Minibinder design against a bacterial ankyrin repeat domain-containing protein

Target sequence: MDRKTFIRNGLLGSAVFLTPNMVSAADNEPYSRDIVKEFVAAGHNNLDRVKEMLANDPNLIHCRHDWGSGDFEEAIEGAGHVGNKEIANYLIESGSRLNIFALTMLGKAELVKPVLEIYPNAIHSIGPHGFTLLHYAKVGGEEAAQLYEYLQSKGLKETKVNIK

Starting binder sequence: SSDASSNARFLETLLRIYEEDPDESTKRWIIELIEISIRNARRKGEDNSEFVRRLEELKRRILS

Predicted complex (target, then binder):
Amino acid sequence: MDRKTFIRNGLLGSAVFLTPNMVSAADNEPYSRDIVKEFVAAGHNNLDRVKEMLANDPNLIHCRHDWGSGDFEEAIEGAGHVGNKEIANYLIESGSRLNIFALTMLGKAELVKPVLEIYPNAIHSIGPHGFTLLHYAKVGGEEAAQLYEYLQSKGLKETKVNIK
Amino acid sequence: SSDASSNARFLETLLRIYEEDPDESTKRWIIELIEISIRNARRKGEDNSEFVRRLEELKRRILS
Repeated sequence: MDRKTFIRNGLLGSAVFLTPNMVSAADNEPYSRDIVKEFVAAGHNNLDRVKEMLANDPNLIHCRHDWGSGDFEEAIEGAGHVGNKEIANYLIESGSRLNIFALTMLGKAELVKPVLEIYPNAIHSIGPHGFTLLHYAKVGGEEAAQLYEYLQSKGLKETKVNIK
Repeated sequence: SSDASSNARFLETLLRIYEEDPDESTKRWIIELIEISIRNARRKGEDNSEFVRRLEELKRRILS
């Protein structure tokens, strides 16, 4: 191995271990996969962490994490499939794009039903990890009971499908 | 309350998903969520909480 190759390999290896400060301080750079993953994960159960991360990096609210092989998840979808209404509402109030899975968990029949009537194939939409609209209605509890019955009446039986 | 209720719901959802005999990709993302949650609890000095103990128990079950 010549000196140029050794130095180049060393510099490349060092760049892999750069601190989170490079992610937050670098204008127009993509977010690291790790900061996006952390934000999406916080969306499931940690409202304080969601607030903290948005205070430092407000555009994280638009980000999607790839858990592998195109299994993308947004923080609001994470709040949705665990039934966390407080975090889902906080994300909506903070400017998260509206999401049919989260709206289904929140029981917003007046928004969800017209979409499914106009675009019937959307009932087959698959959320992160393979969770269906029926799963989101199920974890929405009483507020989403009307949507749960509606989705069943349209033939939706699976709460989760294999996306592998 | 938001924290206690949120944590209980999170644990119940993860347990239900695991009990439905998940595939390997499902086990992997559950473990990653658990590890992130434990790390965030440690950042707040809450690593001895019942929530963390329950998460560590579930992780051990998945990895066994």

All structures and binding outcomes described here are computed, not measured.

For the starting binder, Ser2→Tyr + Asn7→Tyr + Asp23→Glu is predicted to be binding-neutral. On the first helix, Tyr2 gains contact with target Asn46, while Tyr7 only grazes target Asn45, as Asn7 did. Glu23, in the loop, brushes target Asn162. These peripheral contacts seem to add little, and the starting design remains the running best.

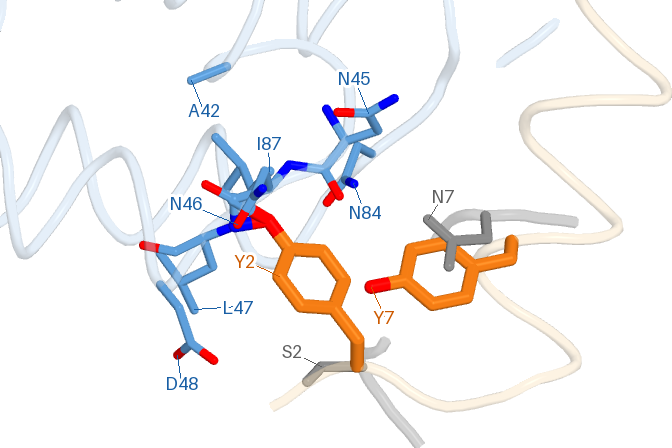
Ser2→Tyr + Asn7→Tyr near target Asn45 and Asn46, with old side chains gray, new ones orange and target residues blue. Throughout, dashed lines are the polar contacts of just the one model drawn; only those that persist from model to model count as bonds in the text.

Predicted binding strength for the Leu33→His + Asn40→Leu + Arg43→Glu variant is far lower than for the running best. All lie on the second helix. His33 keeps the leucine's contacts with target Ala41, His44 and Trp67, but may be too polar for that patch. Leu40 still meets target Arg49. Glu43 gives up a salt bridge to target Glu52 and, no longer beside like-charged target Arg49, faces like-charged target Glu38.

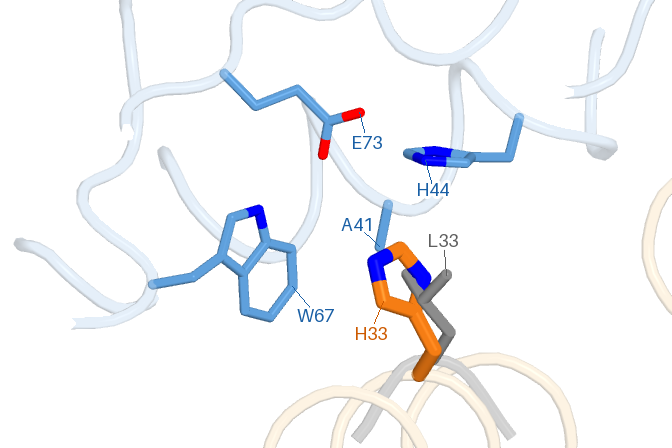
Leu33→His beside target Ala41, His44, Trp67 and Glu73.

In the model, Asp23→Arg + Glu32→Ile + Leu33→Ser renders the binder far less sticky toward the target. No reliable bound arrangement emerges, so the new contacts are unknown. Asp23 had no stable partner, but Ile32 cannot form Glu32's salt bridge to target Lys37, and Ser33 lacks the leucine's nonpolar bulk. Either loss could matter.

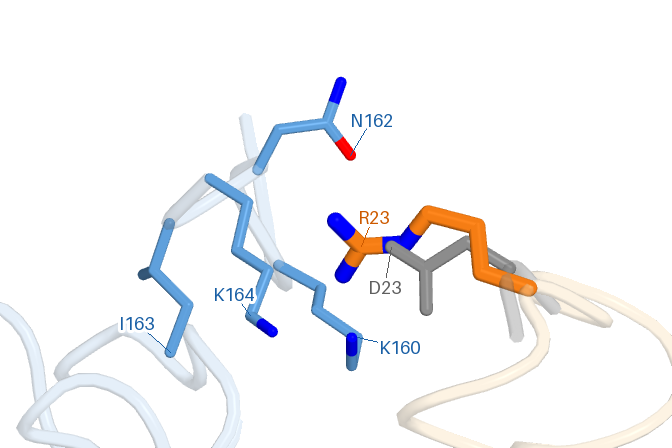
Asp23→Arg near target Lys160, Asn162, Ile163 and Lys164.

For this binder, Phe10→Met is expected to be binding-neutral and is not kept. Methionine holds the first helix's contacts with target His44 and Asn45 but loses target Val82. A flexible hydrophobic chain apparently serves about as well as the ring here.

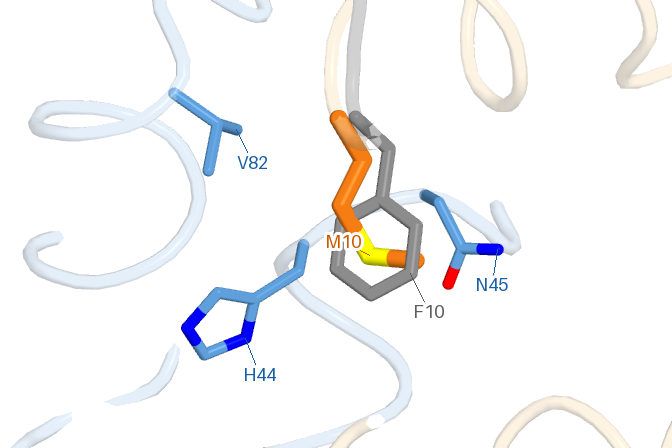
Phe10→Met beside target His44, Asn45 and Val82.

Computed binding strength for the Ile17→Ser + Glu32→Arg + Asn40→Leu variant is far below that of the running best, and the binder cannot be placed with confidence. Ser17 removes the hydrophobic group that lay against target Phe131, while Arg32 puts a positive charge where the partner was target Lys37. Both are plausible causes, and the effect of Leu40, previously an asparagine touching target Arg49, cannot be separated out.

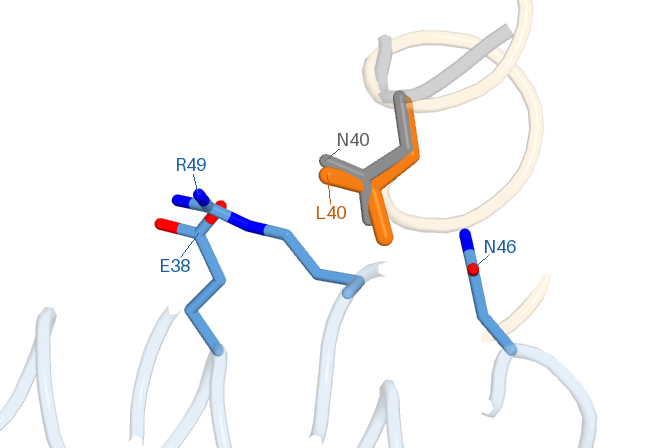
Asn40→Leu near target Glu38, Asn46 and Arg49, with the variant superimposed on the earlier design's pose.

In the prediction, Ser25→His makes the binder stickier toward the target. Ser25, early in the second helix, had no lasting contact. Histidine reaches target Trp67, Gly68 and Asp71 and hydrogen-bonds to Asp71. A ring that can both cover surface and donate a hydrogen bond seems well suited to this mixed aromatic and acidic site. This candidate becomes the running best.

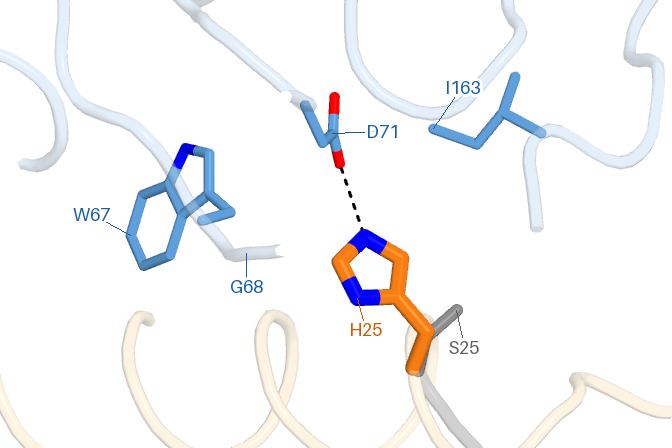
Ser25→His beside target Trp67, Gly68, Asp71 and Ile163.

For this binder, Phe10→Trp + Glu32→Arg + Lys44→His is predicted to hinder binding severely. Trp10 touches target His44 and Asn45 as the phenylalanine did. Arg32 stays against target Trp67 and hydrogen-bonds to its backbone, but the salt bridge to target Lys37 is gone. Binder His44 likewise loses the lysine's bridge to target Asp48. The missing charge pairs may explain the drop, along with hydrogen bonds lost by binder Ser6 and Asn7.

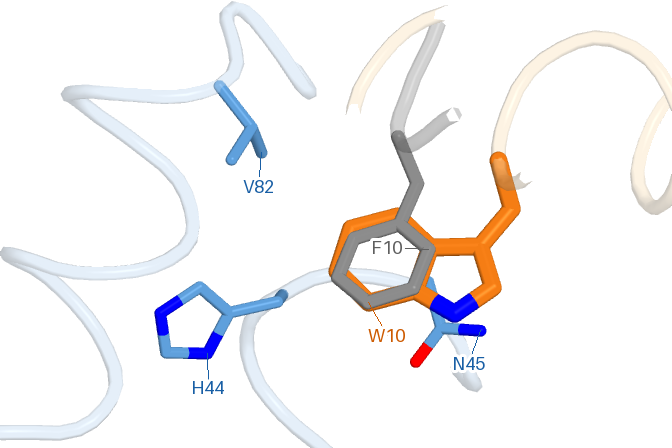
Phe10→Trp beside target His44, Asn45 and Val82.

Modelled binding strength for the Thr13→Phe + Tyr18→Phe + Asn40→Leu variant is higher than for the running best. On the first helix, Thr13 reached only target Val82, whereas Phe13 also meets target His81 and Phe131, rings that should welcome an aromatic neighbor. Position 18 stays clear of the target, and Leu40 turns a glancing contact with target Arg49 into a firmer one. Phe13 looks the likeliest contributor, though it is not tested alone. All three mutations carry forward.

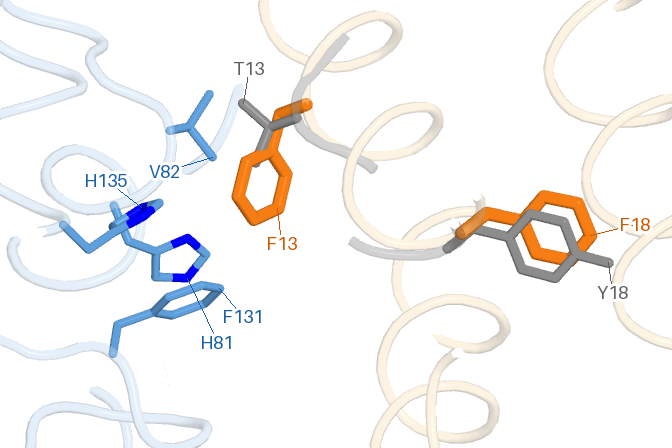
Thr13→Phe + Tyr18→Phe, with target His81, Val82, Phe131 and His135.

In the calculation, Leu33→His + Ile38→Leu + Arg43→Glu leaves the binder much less sticky toward the target. His33 again retains the leucine's neighbors, position 38 makes no steady contact either way, and Glu43 drops the salt bridge that Arg43 now makes with target Glu38. Histidine's polarity or the lost bridge could be responsible, and the contacts do not settle which.

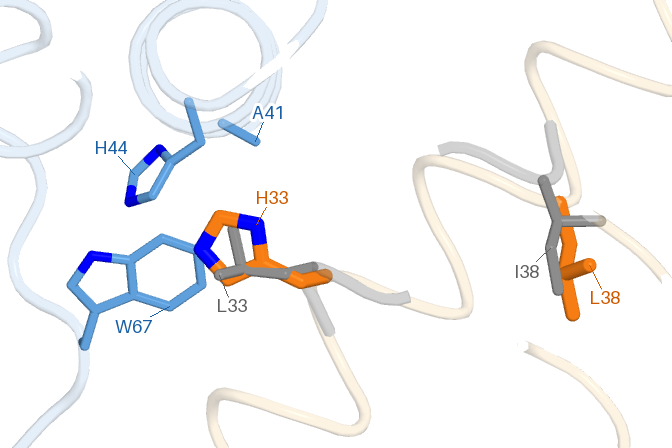
Leu33→His + Ile38→Leu, with target Ala41, His44 and Trp67.

For this binder, Phe13→Asp is expected to hinder binding. Aspartate hydrogen-bonds to target His81 and still touches target Val82, but no longer reaches target Phe131. Binder Arg9 also loses its hold on target Val82, Gly83 and Asn84. The new hydrogen bond apparently cannot repay the loss of the ring and the cost of shielding a charge from water.

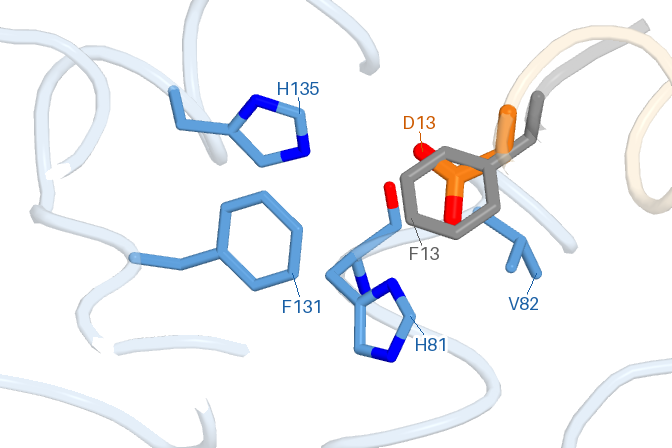
Phe13→Asp beside target His81, Val82, Phe131 and His135.

Predicted binding strength for the Asp3→Gln + Ile17→Thr + Arg43→Glu variant exceeds that of the running best. Asp3 sat near like-charged target Asp48, whereas neutral Gln3 hydrogen-bonds to the backbone of target Asn45. Thr17 only skims target Phe131, Glu43 has no steady partner, and binder Lys44 switches its salt bridge from target Asp48 to Glu52. Relief of repulsion at position 3 may drive the gain. All three mutations join the running best, and the tolerance of Glu43 points toward His33 in the earlier losses that included both.

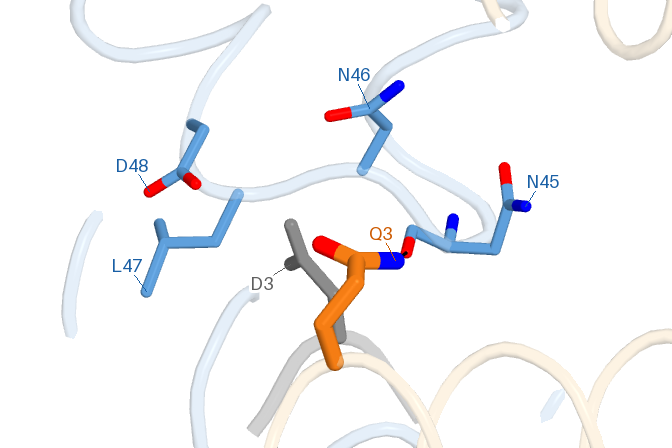
Asp3→Gln near target Asn45, Asn46, Leu47 and Asp48.

In the model, Gln3→Ala + Phe10→Val + Asp23→Leu renders the binder less sticky toward the target. Ala3 cannot make the glutamine's hydrogen bond, and the short Val10 keeps target Asn45 but loses target His44 and Val82. Leu23 rests more fully against target Asn162, which seems too little to offset the thinner contact along the first helix.

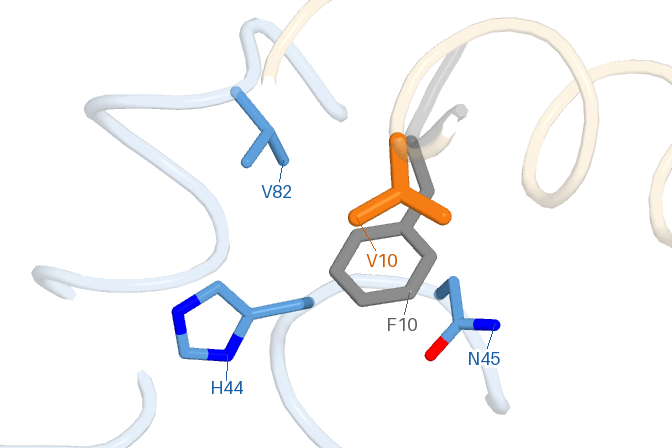
Phe10→Val beside target His44, Asn45 and Val82.

For this binder, Ser6→Ile + His25→Met + Ser37→Ile is computed to hinder binding greatly. Ile6 still touches target Asn45 but cannot hydrogen-bond to target Asn84. Met25 keeps target Ile163 and Lys164 while losing target Trp67, Gly68 and Asp71. Ile37 gains contact with target Ala41 and Asn45, but the added hydrophobic surface appears a poor exchange for the hydrogen bonds.

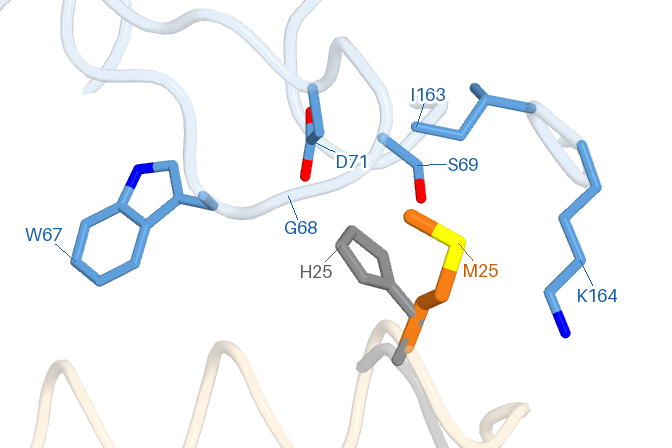
His25→Met among target Trp67, Gly68, Asp71, Ile163 and Lys164.

Expected binding strength for the Arg9→Gln variant is about level with the running best, which stays unchanged. Arginine on the first helix lay along target Val82, Gly83 and Asn84. Glutamine keeps Val82 and hydrogen-bonds to the Gly83 backbone, suggesting that this position does not need a positive charge.

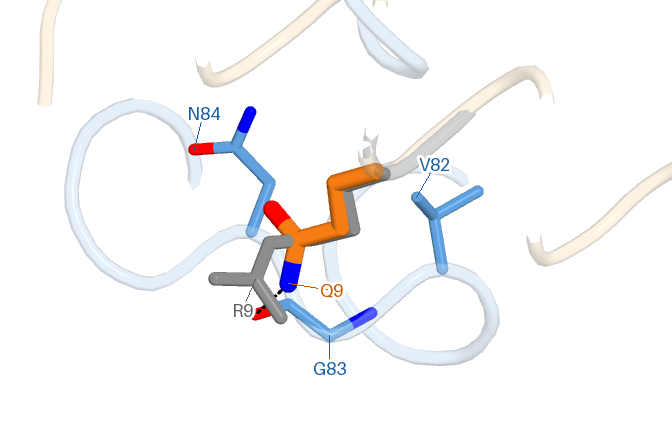
Arg9→Gln beside target Val82, Gly83 and Asn84.

In the prediction, Glu20→Asp + Leu33→Glu + Ile38→Leu makes the binder less sticky toward the target. Positions 20 and 38 have no steady contact before or after. Glu33 keeps target Ala41 and Trp67 and hydrogen-bonds to target His44, but brings a negative charge close to target Glu73. That repulsion, in a spot that held a nonpolar group, is the likeliest explanation.

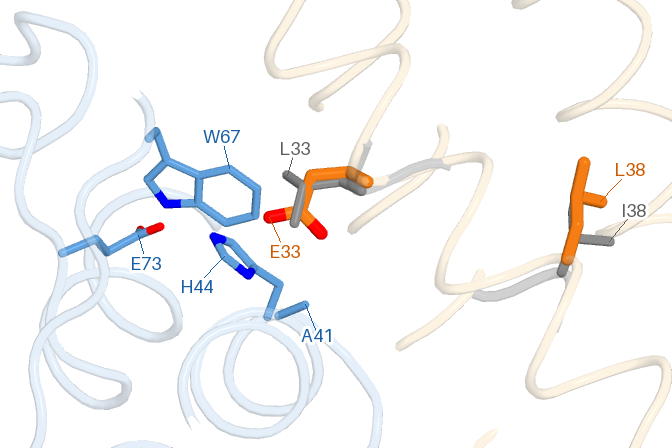
Leu33→Glu + Ile38→Leu, with target Ala41, His44, Trp67 and Glu73.

For this binder, Arg9→Asn + Phe10→Met + Leu33→Ala is predicted to hinder binding. Asn9 trades the arginine's broad contact for a hydrogen bond to the backbone of target Val82. Met10 loses Val82, a change tolerated earlier on its own. Ala33 falls short of all the leucine's partners, so an unfilled patch probably contributes.

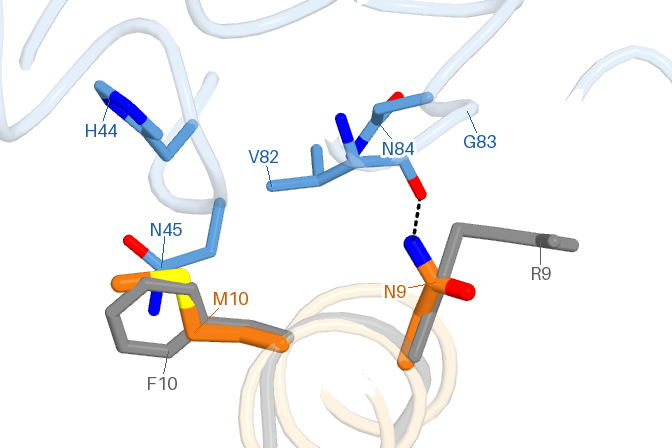
Phe10→Met + Arg9→Asn beside target His44, Asn45, Val82, Gly83 and Asn84.

Computed binding strength for the Phe10→His + Trp29→Val + Leu33→His variant is lower than for the running best. His10 loses target Val82. On the second helix, Val29 still meets target Trp67 and His129 but not Phe131, and His33 has the same neighbors as leucine. Each mutation removes nonpolar surface from the center of the interface, so they may share the cost.

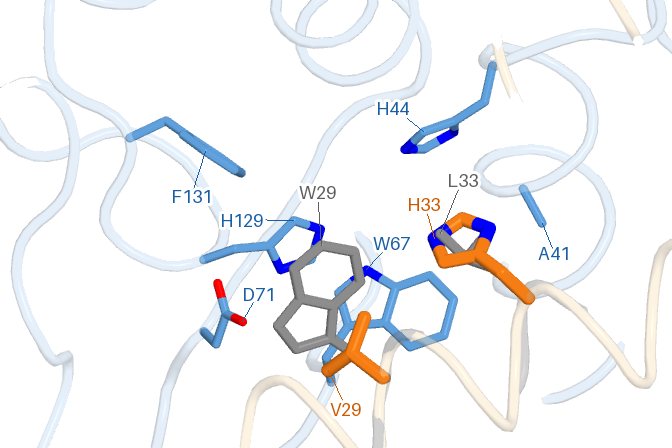
Leu33→His + Trp29→Val among target Ala41, His44, Trp67, His129 and Phe131.

In the model, Phe13→Tyr + His25→Val + Trp29→Met renders the binder less sticky toward the target. Tyr13 keeps the phenylalanine's contacts except target His135. Val25 merely brushes target Trp67 and cannot hydrogen-bond to target Asp71, and Met29 loses target Phe131. The changes at positions 25 and 29 look more disruptive, although none is isolated.

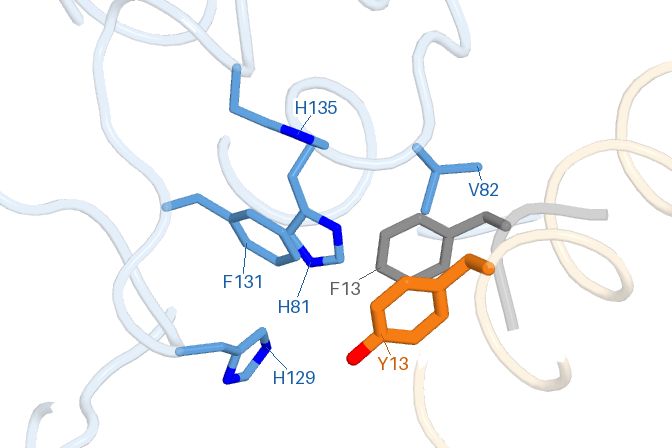
Phe13→Tyr beside target His81, Val82, His129, Phe131 and His135.

The best design overall carries Asp3→Gln + Thr13→Phe + Ile17→Thr + Tyr18→Phe + Ser25→His + Asn40→Leu + Arg43→Glu. It is predicted to bind far better than the starting design, with a confidently modelled interface.

Final binder sequence: SSQASSNARFLEFLLRTFEEDPDEHTKRWIIELIEISIRLAREKGEDNSEFVRRLEELKRRILS

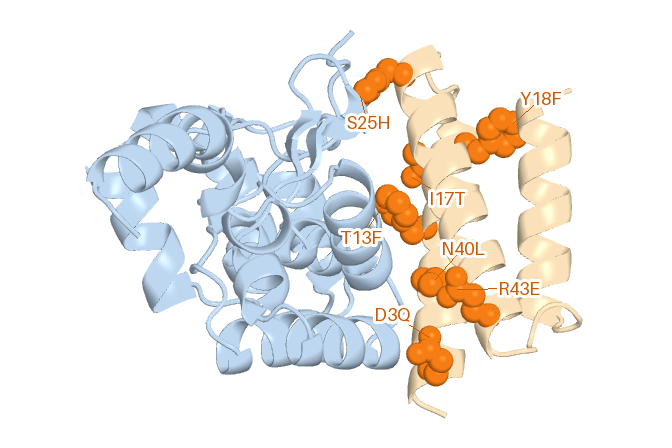
The final complex, with the target pale blue, the binder pale orange and side chains that differ from the start as orange spheres.

The predictions favor a hydrophobic center built from both binder helices. It has Phe or Met at position 10 against target His44 and Asn45, Phe13 against target His81, Val82 and Phe131, Trp29 against target Trp67, His129 and Phe131, and Leu33 against target Ala41, His44 and Trp67. Around it they favor matched polar groups: His25 bonding to target Asp71, Glu32 pairing with target Lys37, Ser6 bonding to target Asn84, and neutral Gln3 near target Asp48. Position 9 accepts Arg or Gln. Single mutations support the choices at 9, 10, 13 and 25, while the rest are inferred from combinations.

The predictions argue against aspartate at position 13 and, less directly, against shrinking positions 10 or 29, putting small, polar or charged residues at 33, removing the acid at 32, or replacing His25 with an aliphatic side chain.